Side-chain replacements in a minibinder against a pentapeptide repeat protein

A loop phenylalanine, set between a leucine and a glutamate, was the landmark of this site on a pentapeptide repeat-containing protein from Nostoc sphaeroides. The starting binder had 64 residues.

Target sequence: MRPHTAFRLCLYSSQKLQGANLVGALLFEVDLSEADLTGVDLTEAHLEKASLQGATLKGASFDSAELLQTNLSGADLTRADLSFTRLKEAIIFDTKFQDACYNRLTKFSQGFDPVSAGMRWIDID

Starting binder: MEEVTLKLPDGEEVTNVFKDPEVAARFKRLAEERLAQNPERGGVEVAKTKDGQYIIIFPPREEQ

Structure prediction before any mutation:
């Protein structure tokens, strides 16, 4: 039995974040700005009002994640999976979406055009 | 500012601070529900961000 979990410290930058399993993680208002989250699994994670400003999220999964009002400015979501992702009111200034996937249930900020951003449509019907 | 203190399965307590009371309430509700579903320590992992927040990582729901 491990009585103390504080030894699993700091999830910022390049430490143990690449490819990390954060499925269902509760990340409300966390600051992960400029973190290397390449290939991270954020399926069903809650990132409401979190900061991912400038983060590297290449190939990350946000399948069914909640990103309401999340700051993604300057983040790199190249080839990320945004299927079923709720990005309503997310801040997406200078965010890279090339080859990221989305479907009809993905919710984007008003005025965002996923086709112009180079995203790939996934038909789920 | 709202503080939410959670009791982990091993009895350790962690405290997060939120700027938005609605976010704090959602965090508390979800965290307490998932902790109740995972009374054993072995499936729950905790990490700390650079800003002092605790990230709580729950095991996948076993339904596959």

That phenylalanine, target F28, lay against binder F18 and the binder's first helix. The binder's third strand ran beside target L11, and its fourth made a backbone hydrogen bond to target L26. All structures and binding outcomes here were computed from models rather than measured. Each design was built from and compared with the best so far, called the incumbent.

1. K50R was predicted to be neutral. Arginine still rested on target Y12, but the lysine's hydrogen bond to the target S33 backbone disappeared, as did binder D51's packing on target D31. Those interactions apparently contributed little, and the starting binder remained the incumbent.

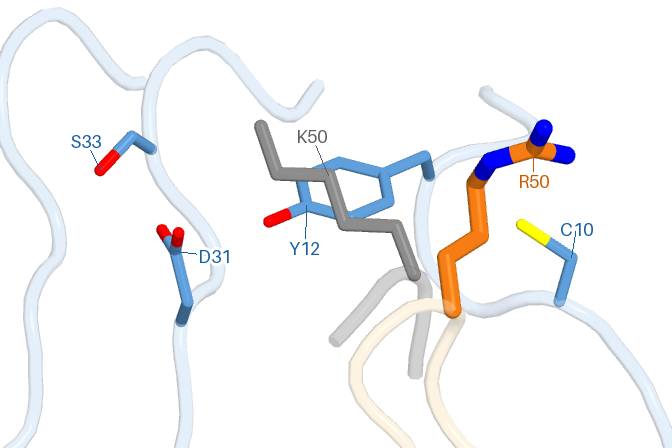
K50R near target Y12, D31 and S33, with the old side chain gray, the new one orange and target residues blue. In every panel, a dashed line is a polar contact in that particular model; a bond that most other predictions lack is treated as absent in the text.

2. L30F/G43K/E45R was predicted to weaken binding greatly and was discarded. Binder F30 met the same target residues as the leucine (L26, F28 and H46), position 43 stayed out of steady contact, and R45 reached target F7. Binder D20, R26 and D51 lost their packing on target K49, F28 and D31, respectively. A bulky ring may have crowded the helix, or losing glycine may have strained the loop.

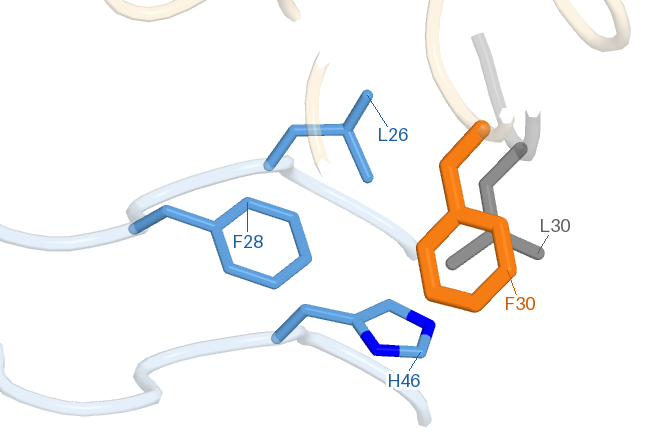
L30F beside target L26, F28 and H46.

3. V46T left predicted binding essentially unchanged and was not kept. Valine had grazed target T5 and R8, and the similarly shaped threonine only brushed target F7, R8 and L9. With so little contact, the added hydroxyl probably had little to gain or lose.

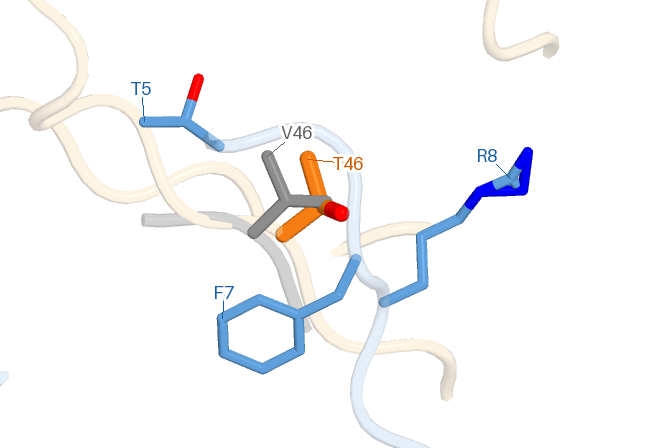
V46T with target T5, F7 and R8.

4. A31I/E45Q/K50R/D51E was predicted to be deleterious and was dropped. Binder I31 packed more fully on target L26, and new contacts formed with target E29 and V30, while Q45 found no steady partner. However, position 50 lost target Y12 and S33, and E51 stopped packing on target D31 while keeping a negative charge near it. Those losses may have outweighed the gains.

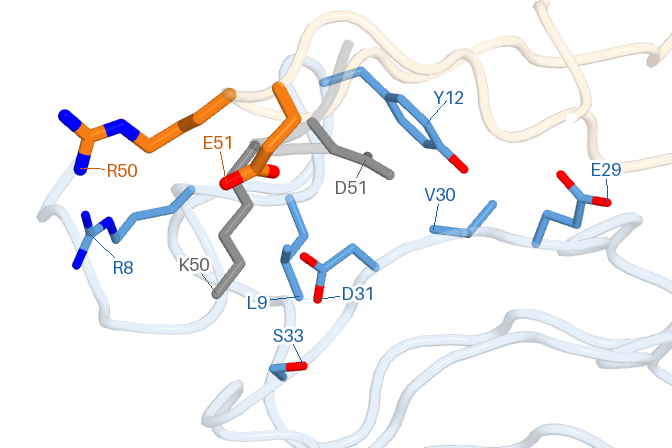
K50R and D51E near target Y12, D31 and S33.

5. For E45N the prediction was neutral, so the incumbent stood. Glutamate had no steady partner, asparagine merely skimmed target A6 and F7, and binder D51 again stopped packing on target D31. The negative charge at position 45 seemed dispensable.

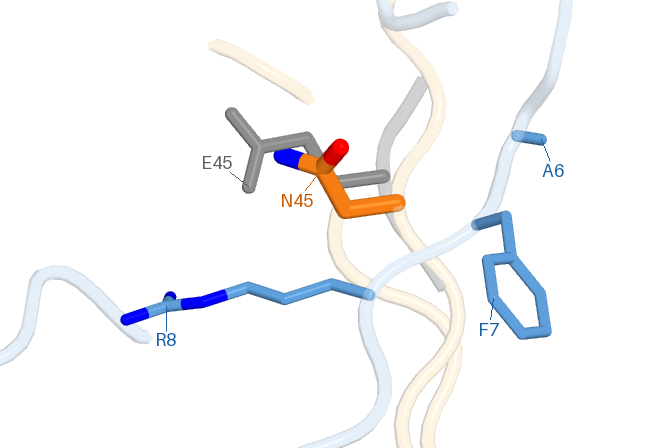
E45N alongside target A6, F7 and R8.

6. R41N/T49R/I55R/I56T was predicted to be strongly deleterious and was rejected. The binder shifted, leaving none of the new residues in steady contact. Position 49 gave up target V30, position 55 lost target L11 and L27, and position 56 lost its backbone hydrogen bond to target L26. Charged arginines plausibly suited this nonpolar patch poorly, although no replacement was tested alone.

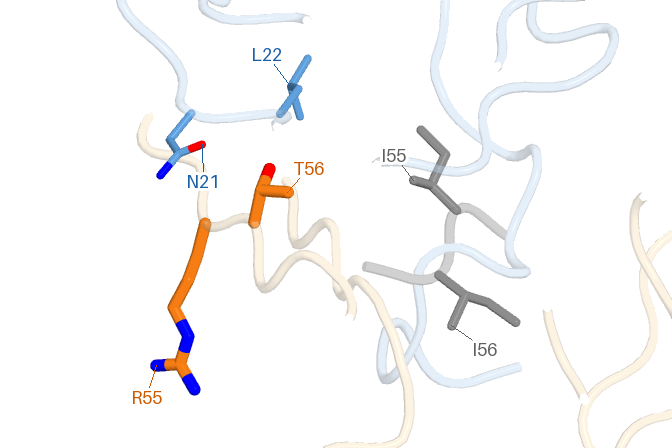
I55R and I56T near target N21 and L22, with the old binder overlaid on the new pose.

7. F18W/A47G/T49S was predicted to weaken binding severely and was set aside. Binder F18 had covered target F28 and E29, while A47 and T49 had met target L11 and V30. The variant could not be placed reliably, so its contacts offered no explanation. In general, glycine and serine provide less nonpolar surface than the residues they replaced, and tryptophan needs more room.

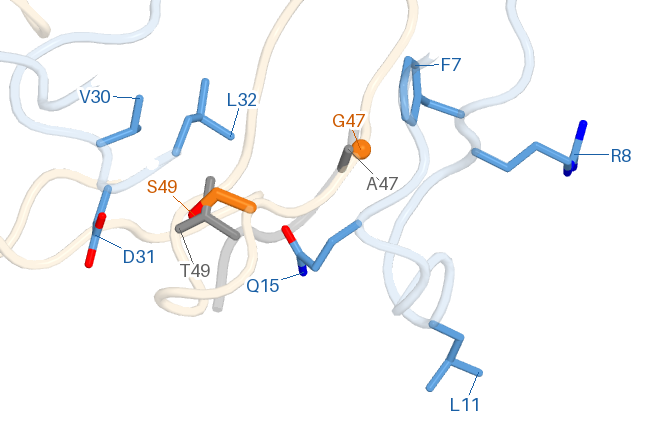
T49S and A47G with target L11 and V30.

8. D20Y/F27I/L30M/K50Y also brought a large predicted weakening and was abandoned. The replacements removed binder D20's salt bridge to target K49 and altered two helix side chains that had lain on target L26 and F28. No dependable model of the complex emerged, so the cause remained uncertain.

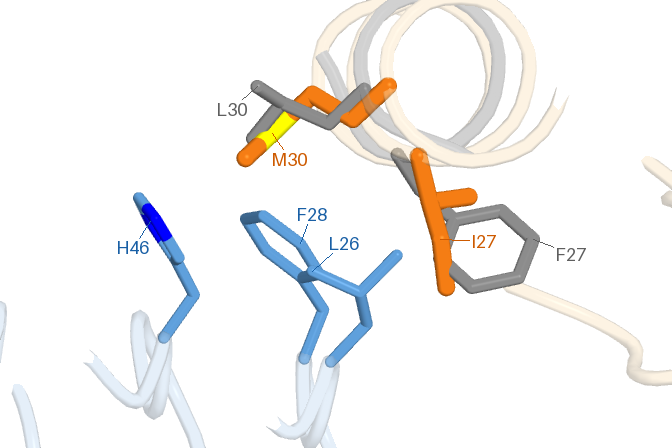
L30M and F27I with target L26, F28 and H46.

9. L8Q/V23T/R41Q was predicted to weaken binding and was not carried forward. Binder Q8 gained packing on target F7, whereas position 41 lost its faint contact with target H4 and T5. Binder T23 still lay on target F28 and E29. Its hydroxyl may have suited the ring less than valine's methyl, but the contacts did not settle this.

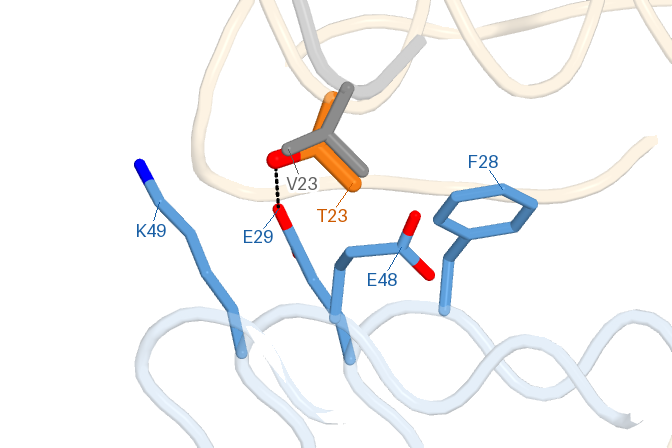
V23T among target F28, E29, E48 and K49.

10. E45A was predicted to be neutral and was not adopted. Alanine packed on target F7, where glutamate had made no steady contact. A new contact thus did not guarantee a gain, and position 45 again appeared tolerant.

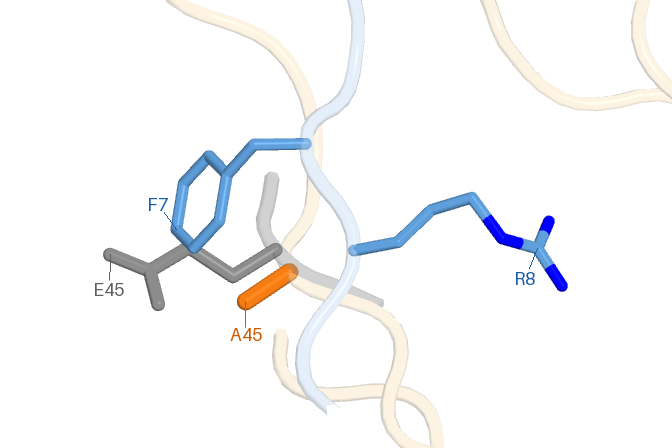
E45A next to target F7 and R8.

11. F27L alone was predicted to weaken binding greatly, so phenylalanine stayed. Its ring had spanned target L26 and F28, whereas leucine reached only F28. Hydrophobic character was evidently insufficient, and the position seemed to need the breadth of an aromatic ring.

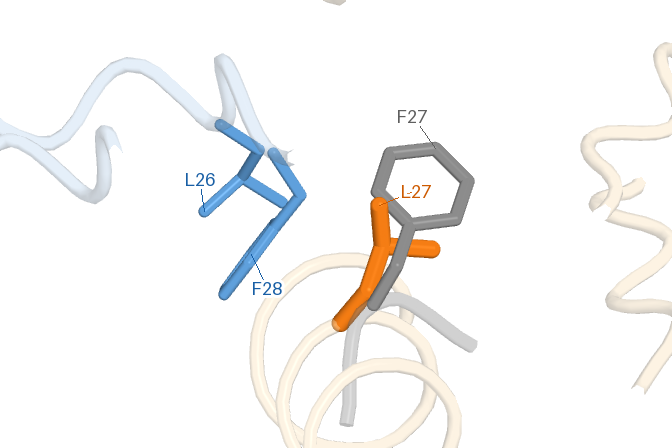
F27L facing target L26 and F28.

12. I57Q was predicted to strengthen binding and became the incumbent. Isoleucine had packed only on target L22. Glutamine kept that contact, added target F7 and A25, and hydrogen-bonded to the target V23 backbone, although binder R26 came away from target F28. The likely advantage was a longer side chain whose amide could satisfy exposed loop backbone, as no hydrocarbon can.

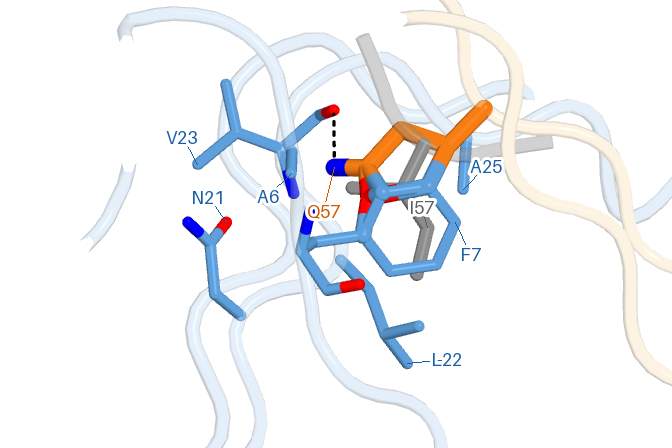
I57Q among target F7, L22, V23 and A25.

13. E45R/K48R/T49M/K50P was predicted to be beneficial, and all four replacements were kept. As the binder repositioned, M49 extended threonine's contact with target V30 to L32, and P50 packed on target L11, which lysine had only grazed. Binder R45 traded packing on target A6 and F7 for a light touch on N21, and R48 made only glancing contacts. Better nonpolar packing was a plausible cause, but the individual effects were not separated.

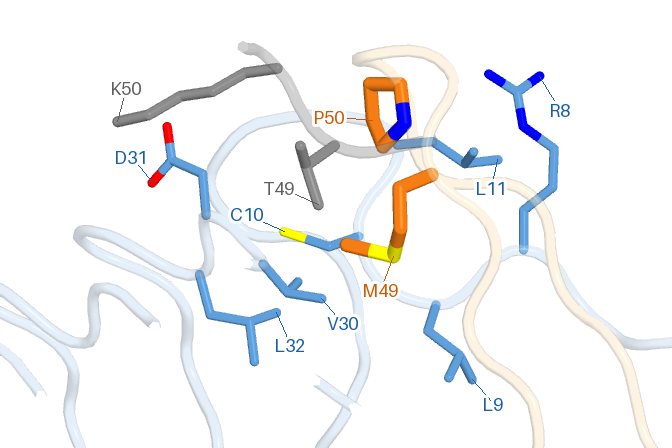
T49M and K50P near target L11, V30 and L32.

14. E12T/E13V/K19I/R41I was predicted to be deleterious, leaving the incumbent in place. Binder I19 preserved the hydrogen bond to target E29, which used the binder's backbone. Position 12 lost a marginal contact with target T5, and positions 13 and 41 had no steady partner before or after. These small differences did not explain the result.

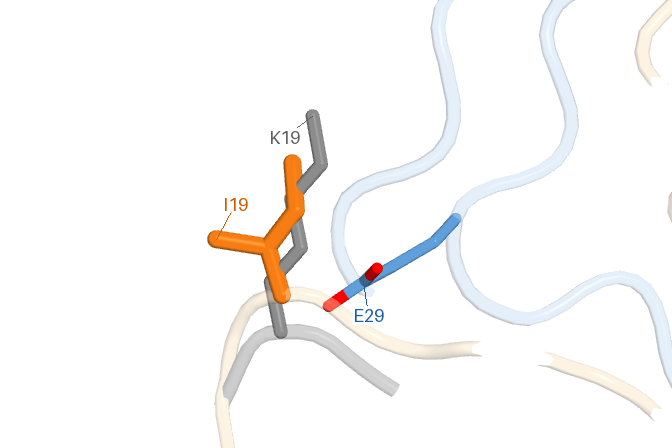
K19I beside target E29.

15. V17S/F27Y/A47I was predicted to strengthen binding and supplied the next incumbent. In a shifted pose, binder I47 covered target L9 and L11, where alanine had met only L9. Binder Y27 retained the aromatic span across target L26 and F28, and S17, like valine, just brushed target E29. Isoleucine favors strands and complements leucines, making it a reasonable but unproven source of the gain.

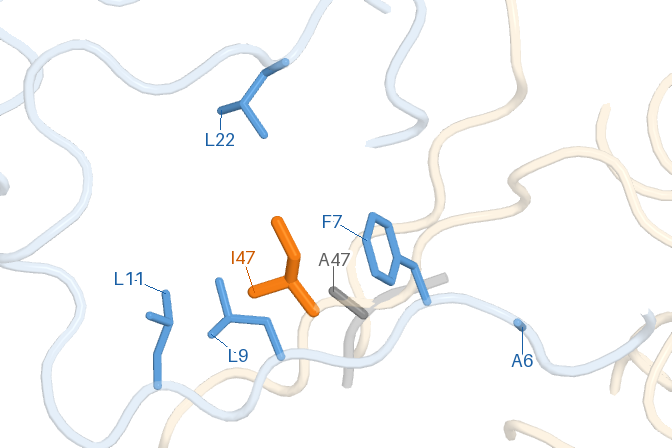
A47I with target F7, L9, L11 and L22.

16. R34N/R61K/E62S made no appreciable difference to predicted binding and was not retained. Binder R34 had by now only skirted target G24 and H46, and asparagine made no steady contact. Positions 61 and 62 remained unengaged. Binder R26 lost its packing on target E48 without evident net cost.

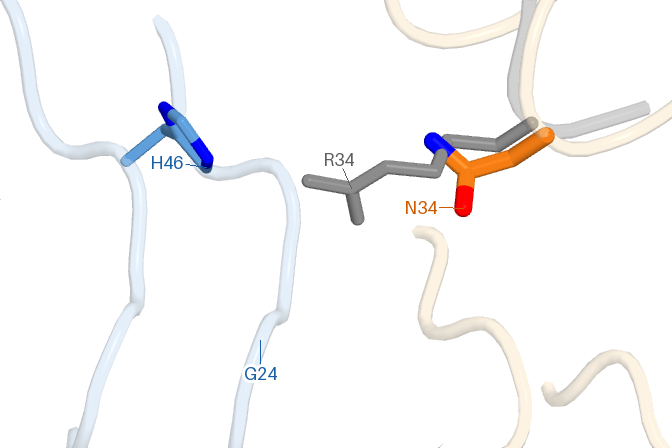
R34N near target G24 and H46.

17. R45E/P50K/Q57I, which restored three starting residues, was predicted to be strongly deleterious and was rejected. Binder I57 kept only target L22, forfeiting glutamine's hydrogen bonds to target N21 and V23 and its packing on V23 and A25. Binder E45 lost arginine's bond to the target N21 backbone, and K50 held only target Y12 where proline had covered L11 through S13. Binder R34 regained a bond to target G24, while R26 stopped packing on target E48. The result agreed with design 12 on the value of glutamine, without isolating it.

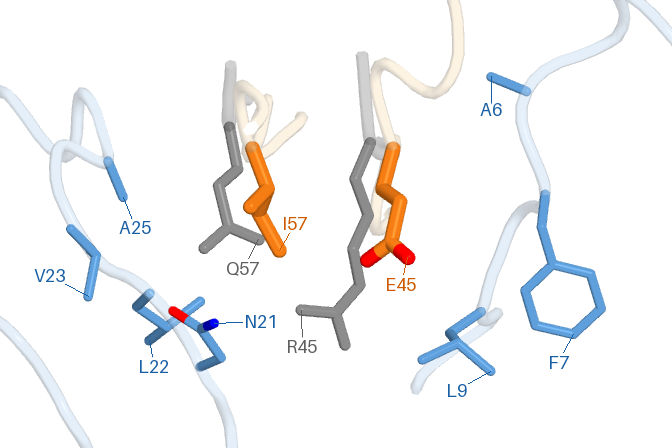
Q57I and R45E with target A6, N21, L22, V23 and A25.

Design 15 was the best overall, with predicted binding far stronger than at the start and a confidently modeled interface. It carried V17S/F27Y/E45R/A47I/K48R/T49M/K50P/I57Q.

Final binder: MEEVTLKLPDGEEVTNSFKDPEVAARYKRLAEERLAQNPERGGVRVIRMPDGQYIIQFPPREEQ

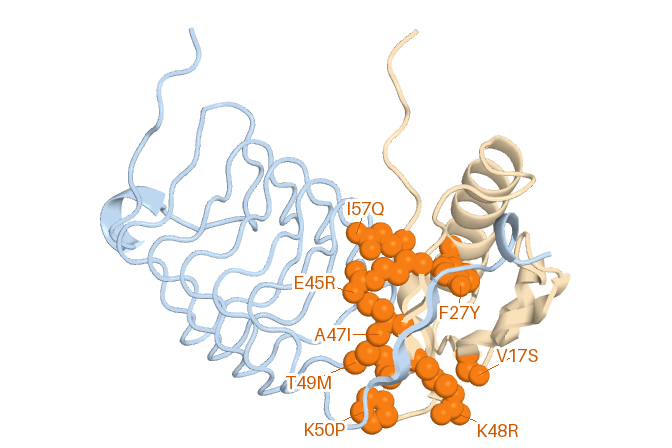
The final complex, with the target pale blue, the binder pale orange and side chains that differ from the start as orange spheres.

Around target L26 and F28, the predictions favored an aromatic ring at binder position 27, accompanied by nonpolar F18, V23 and L30. At position 57 they favored glutamine, whose amide bonded to the target loop at N21 and V23. Single replacements supported the preferences at 27 and 57. Combined replacements suggested nonpolar side chains at 47, 49, 50 and 55, facing target L9, L11, L27 and V30. In the final model, binder positions 46, 48 and 56 paired backbone to backbone with the target, and salt bridges joined binder D20 to target K49, binder R26 to target E48, and binder D10 and E12 to target R8.

The predictions argued most directly against leucine at binder position 27. With less certainty, they also disfavored arginine at 49 and 55, glycine at 47, and larger rings at 18 and 30. Overall, they favored a binder that covered the target's nonpolar side chains while offering hydrogen bonds to its exposed backbone.